The target is the enamine deaminase RidA from Bradyrhizobium.

Target sequence: MVKRILPYEGLLHEVVEHAGVLYIGGIVPEDTSQDMSGQANDVLGQLSRLLDTLGSDMANVLQVTIFMTDLSEKAAFNAAWKAHFAGAHLPARAAVGVADLGPDVKLEMTAIAARVGAA

Starting binder sequence: HLSPEERRRNERLLRRIRELAEEAERLLREVREAKARGEDFSEYRRRLEELKKKMDVLGEAYSGASRRARHRGRASMALIYVVAYEIEELLQ

Backbone model:
């Protein structure tokens, strides 16, 4: 059964679950006044809290795609990233440069995670 | 720079989310108890449908809220859906 969690604007669901796998829609920073390090910590913290609610955690993240408006800031992103994952639990990842993510948004992130204890 | 009206609206939304999450969790507990006692589920199916209608209304308010309010309420909103799916599974 496909579970569709948090419909948004008639365009998407923020999370879709199937077969114990969570497909998490794009996460953008709440506070866009911050630099890349701050925005990265914001987005990674949002992911962690959402996973806790969904019966998952950062150790069960399978894949992350990150869109950045300025890849020269990737080193700052990577530093925040390392603080949120144990090395043994690093997911599959791509970081991709894009032209624009809206006003003052430096990154947007999507994730796929396994739910712990799926029946 | 939220106006006083926007802040009040956000606080009402977050309270509505918390209250509905509590209602959903209470219904889940009642359904589990009823299942353990072998009771009829017809009243609980009706209450699940009422919960789903409230979720639709609240979801529209959530979708129209500021990014800050949505961020603060997202996990609790997601929890309501998780609980509603669990109730639905138990009632089948």
């Amino acid at each position: 059964m496909v579970k569709r969690i948090l419909p948004y604007e008639g365009l998407l669901h923020e999370v879709v679950e199937h077969a114990g796998v969570l497909y998490i829609g794009g996460i953008v920073p709440e506070d866009t006044s911050q630099d890349m390090s701050g925005q990265a910590n914001d987005v990674l913290g949002q992911l962690s809290r959402l996973l806790d609610t969904l019966g998952s955690d950062m150790a069960n993240v399978l894949q992350v795609t990150i869109f950045m408006t300025d890849l020269s800031e990737k080193a700052a992103f990577n530093a925040a990233w390392k603080a949120h994952f144990a090395g043994a639990h690093l997911p599959a990842r791509a970081a991709v440069g894009v032209a624009d993510l809206g006003p003052d948004v430096k990154l947007e992130m999507t994730a796929i995670a396994a739910r712990v204890g799926a029946a | 720079h939220l106006s006083p009206e926007e802040r009040r609206r956000n606080e009402r939304l977050l309270r509505r989310i918390r209250e509905l999450a509590e209602e959903a969790e209470r219904l889940l507990r009642e359904v589990r108890e009823a299942k353990a006692r072998g009771e009829d589920f017809s009243e609980y199916r009706r209450r699940l449908e009422e919960l789903k209608k409230k979720m639709d209304v609240l979801g529209e308010a959530y979708s129209g809220a500021s990014r800050r309010a949505r961020h603060r309420g997202r996990a609790s909103m997601a929890l309501i859906y998780v609980v509603a799916y669990e109730i639905e599974e138990l009632l089948q």

All structures and outcomes here are computational predictions, and none has been tested by experiment.

Round 1 makes the binder substitutions R74F and M77I, and predicted affinity is lower. In the binder's third helix, R74 forms a salt bridge with target E14 and a hydrogen bond to target Q46. Phenylalanine lies against target L6, E14 and L50 but can make neither bond, while I77 keeps methionine's contact with L6. The lost polar bonds are a plausible cause, although the substitutions are not separated.

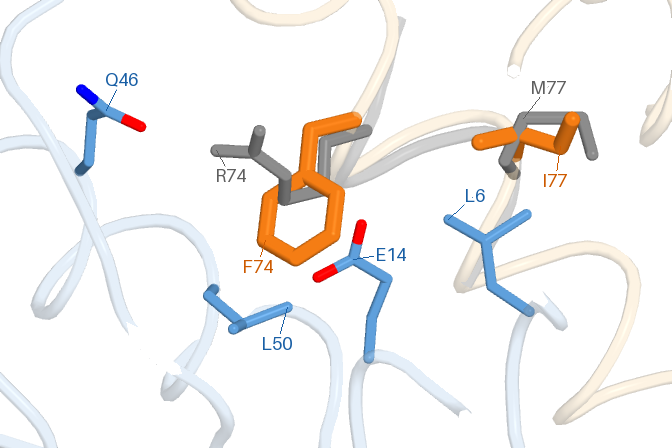
R74F and M77I near target L6, E14, Q46 and L50, with old side chains gray, new ones orange and target residues blue. Each close-up shows one of several predicted models, with close polar atoms joined by dashes; the text counts only contacts that most of the models share.

Round 2 pairs R70M with A78G in the same helix and is strongly disfavored by the calculation. R70 rests against target Y8 and hydrogen-bonds to it, whereas methionine finds no stable partner. A78 only grazes a largely nonpolar target patch of I5, L6, L50, T53 and L54, and glycine reaches less of it. Glycine also tends to weaken helices, so either change could be responsible.

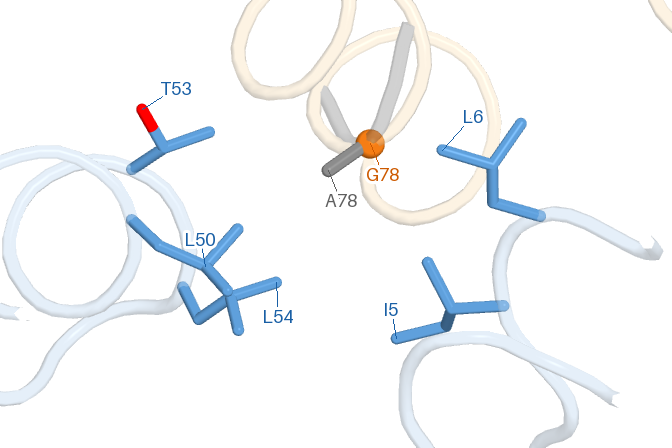
A78G beside target I5, L6, L50, T53 and L54.

In round 3, R74D with E89F gives much lower predicted affinity. Aspartate puts a negative charge next to target E14, where arginine supplied a positive one. Near the end of the third helix, F89 gives up glutamate's salt bridge with target K3 and gains nothing lasting. Both changes undo charge pairing, which probably explains the result.

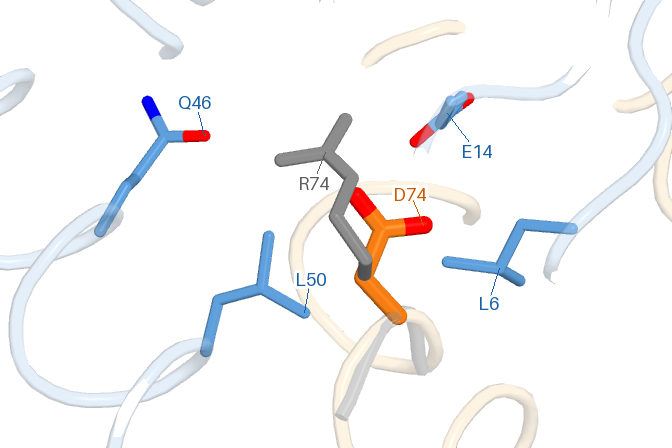
R74D with target L6, E14, Q46 and L50.

Round 4 tests R70Q alone, and predicted affinity is essentially unchanged. Glutamine preserves both the hydrogen bond and the packing with target Y8, suggesting that a long polar side chain suffices without a charge. The starting design remains the parent.

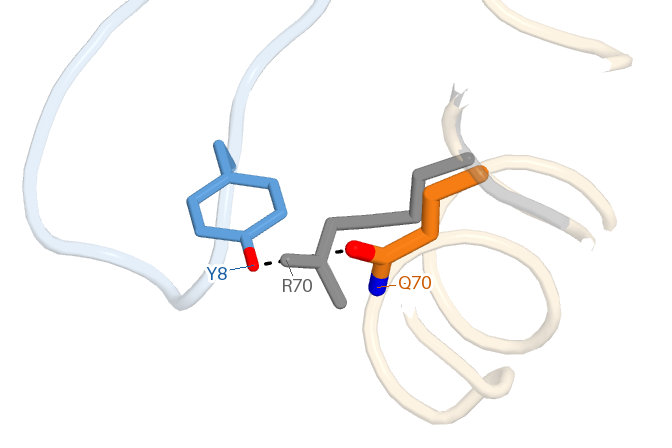
R70Q next to target Y8.

Y85M, in round 5, is predicted to destabilize the complex greatly. Binder Y85, late in the third helix, covers target M1 and K3 and hydrogen-bonds to the backbone of R4. Methionine touches only target I5, the binder shifts, and the salt bridge from binder E89 to target K3 breaks. The tyrosine appears to anchor the binder on the target's N-terminal segment.

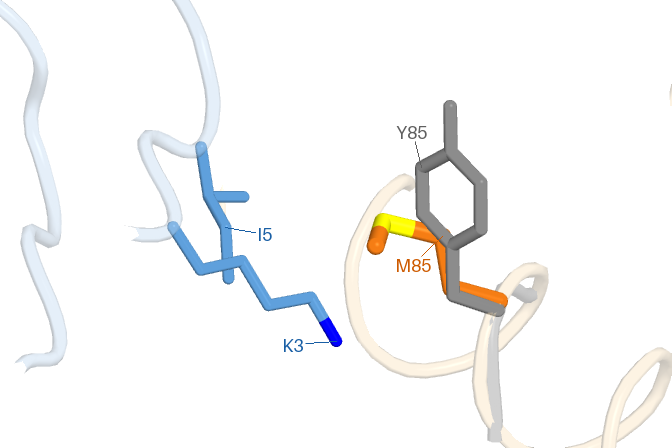
Y85M near target K3 and I5, with the old binder superimposed on the new pose.

Round 6 introduces E88Y, to which the calculation is about indifferent. Binder E88 has no persistent contact with the target, and tyrosine reaches target M1. Extra contact with a chain terminus, often a mobile region, may be worth little. The substitution is not kept.

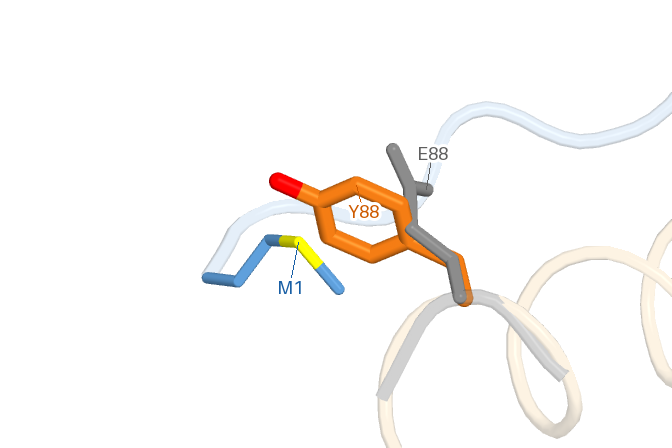
E88Y beside target M1.

Round 7 combines A75L and Y85L, and predicted affinity is far lower. Midway along the third helix, A75 only brushes target T53, while leucine settles against target R49 and L50. L85 retains contact with target K3 but loses M1 and the bond to the R4 backbone, and the binder again moves. The resemblance to round 5 points to position 85, leaving the effect of L75 unknown.

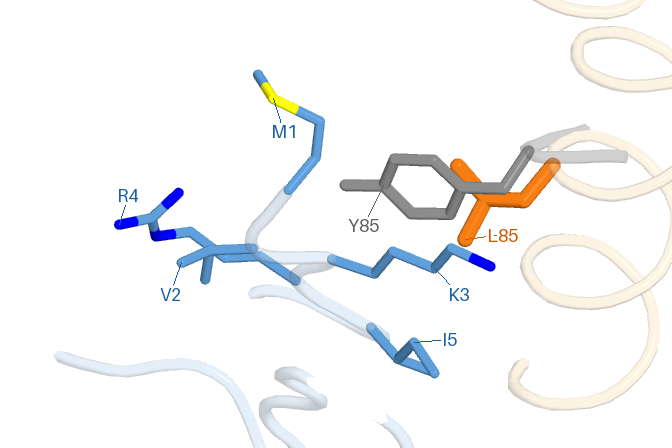
Y85L along target M1, V2, K3, R4 and I5.

The calculation disfavors A75Q with Y81V in round 8. Q75 lies along target R49 and hydrogen-bonds to its backbone and to target T53. Binder Y81 spans target I5, L6 and P7, but the smaller valine reaches only I5. Reduced coverage of this nonpolar stretch may outweigh the new bonds.

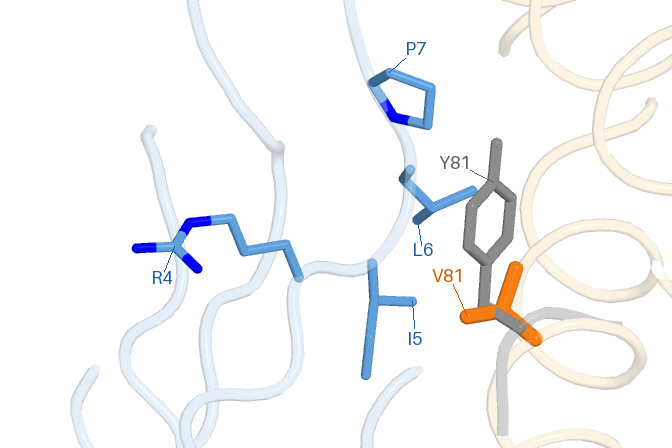
Y81V facing target R4, I5, L6 and P7.

Round 9 makes A78L, with no appreciable change in predicted affinity. Leucine turns alanine's glancing contacts into packing against target L6 and L50. However, binder R74 loses L50 and binder L79 loses target T53, so the larger side chain seems to trade contacts with its neighbors. The parent stays the same.

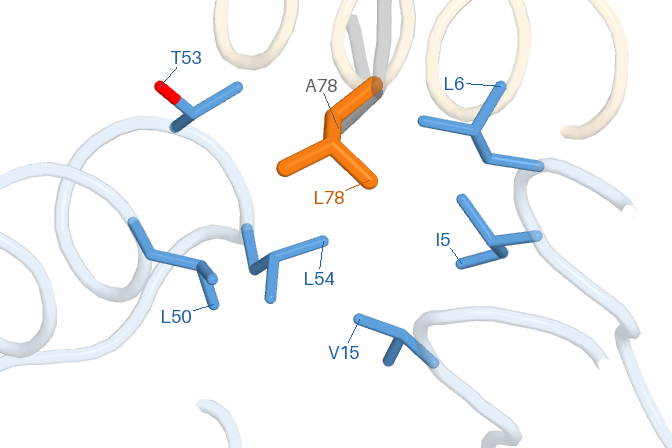
A78L among target I5, L6, V15, L50, T53 and L54.

In round 10, Y62L and S63K in the second helix are predicted to destabilize the complex. Binder Y62 leans on target L6, and S63 touches target Y8 and hydrogen-bonds to the backbone of E9. Neither replacement engages the target consistently, and binder R67 loses its bond to the target P29 backbone. Leucine may be too short and lysine too long here, but their effects cannot be separated.

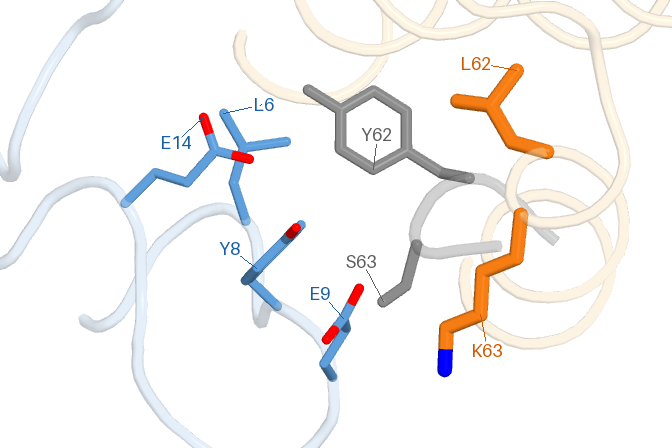
Y62L and S63K near target L6, Y8, E9 and E14.

Round 11 introduces M77P, and predicted affinity is lower. Proline still touches target L6, but the binder shifts: its E60 meets target P7, Y8 and E9, while its S63 and R67 lose their hydrogen bonds to the target backbone. Proline lacks the amide hydrogen a helix needs and probably distorts the third helix.

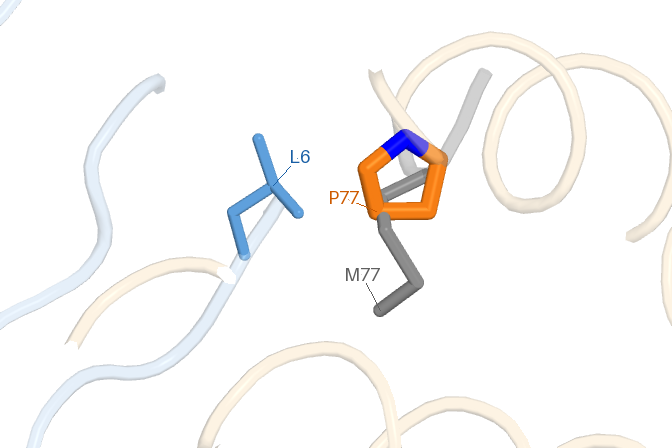
M77P against target L6.

A75N, in round 12, is favored by the calculation. Where alanine scarcely reaches target T53, asparagine rests against target R49. Binder A78 also closes on target L6, although binder L79 loses T53. A compact polar side chain plausibly suits the exposed arginine, though these modest contact changes do not fully explain the gain. This design becomes the parent.

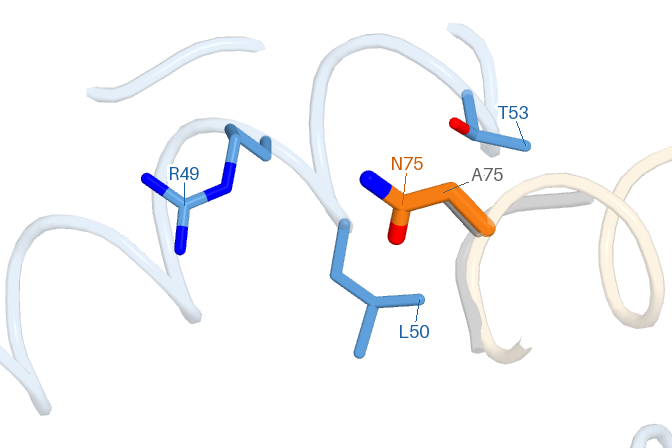
A75N with target R49, L50 and T53.

Round 13 adds M55R and G59Y in the second helix, and predicted affinity is higher. Neither residue at position 55 holds a contact with the target. G59 only skims target P7, whereas tyrosine covers target L6 and P7 and hydrogen-bonds to the P7 backbone. Binder N75, L79 and V82 gain contacts with target L50, T53 and I5, respectively, while binder S63 and R70 draw away from target Y8. The contacts suggest that Y59 contributes more, but it is not tested alone. Both substitutions join A75N in the parent.

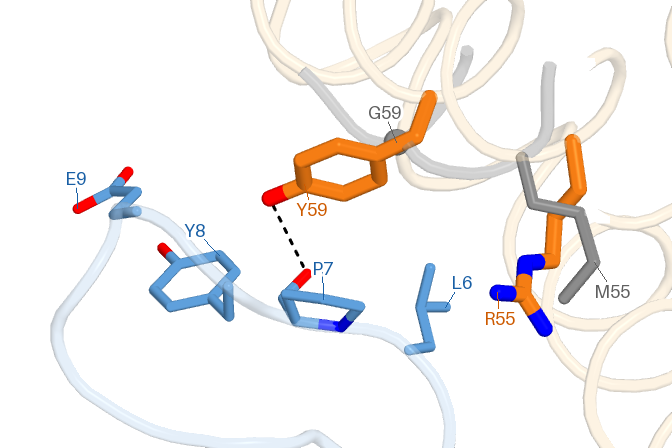
G59Y and M55R with target L6, P7, Y8 and E9.

Y59W and Y81W, in round 14, leave predicted affinity about level with the parent's. W59 keeps the packing and backbone bond with target P7 but loses L6, and W81 spans target I5, L6 and P7 as tyrosine does. Both sites appear to accept another large aromatic ring. The tyrosines are retained.

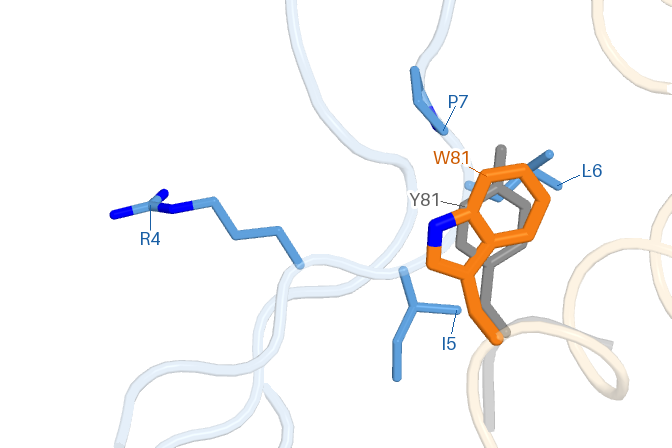
Y81W over target R4, I5, L6 and P7.

Round 15 tests Y85Q, which the calculation strongly disfavors. In the parent, Y85 lies along target M1, K3, R4 and I5. Glutamine keeps the hydrogen bond to the R4 backbone but none of this packing, the binder shifts, and binder Y81 loses target I5. Together with the methionine and leucine variants, this suggests that the ring's broad surface matters and that the bond alone is insufficient.

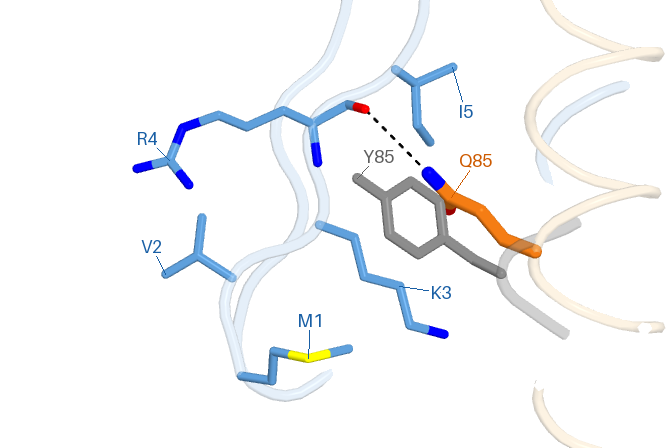
Y85Q along target M1, V2, K3, R4 and I5.

In round 16, R70A with M77L is predicted to destabilize the complex severely. R70 by now only grazes target E9, and alanine makes no lasting contact. L77 scarcely reaches target L6, against which methionine sits firmly. Binder H71, N75 and V82 also lose target Q46, L50 and I5, respectively. The small local changes do not readily account for so large a drop.

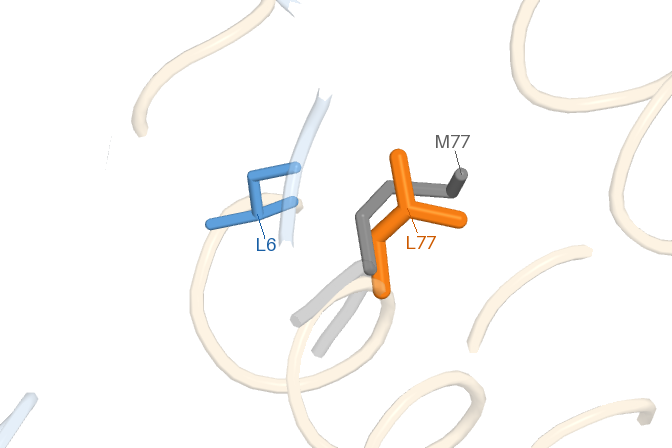
M77L next to target L6.

The best design overall is that of round 13, carrying M55R, G59Y and A75N. Its predicted affinity is much higher than that of the starting binder, and its interface is modelled with confidence.

Final binder sequence: HLSPEERRRNERLLRRIRELAEEAERLLREVREAKARGEDFSEYRRRLEELKKKRDVLYEAYSGASRRARHRGRNSMALIYVVAYEIEELLQ

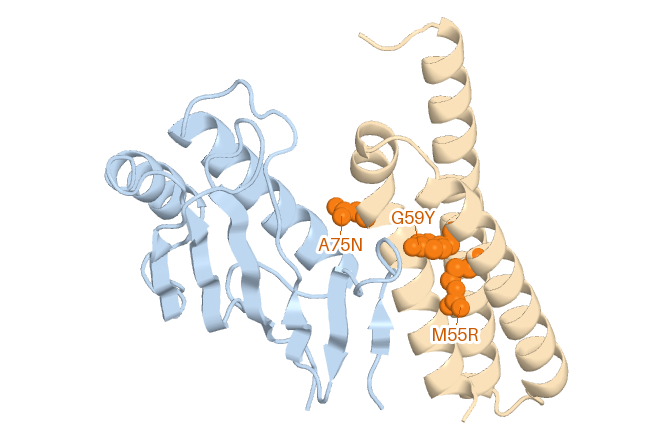
The final complex, with the target pale blue, the binder pale orange and side chains that differ from the start as orange spheres.

The predictions favor a binder that covers the target's N-terminal segment, M1 to P7, with large aromatic side chains. Binder Y85 is the clearest requirement, combining broad packing with a bond to the target R4 backbone. Binder Y59, Y62, M77, Y81 and V82 surround target I5, L6 and P7, with tryptophan tolerated at 59 and 81. Along the target helix from Q46 to T53, the favored design places H71, a compact polar N75 and L79. It also keeps complementary charges, with binder R74 near target E14 and binder E89 paired with target K3, and a long polar side chain at binder position 70.

The calculation disfavors nonaromatic replacements at binder position 85 and proline at 77. Paired substitutions also argue, less conclusively, against an acid facing target E14, smaller side chains at binder positions 62 and 81, lysine at 63, glycine at 78, nonpolar residues at 70, 74 and 89, and leucine or isoleucine at 77. Added bulk at 78 or 88 brings no predicted benefit.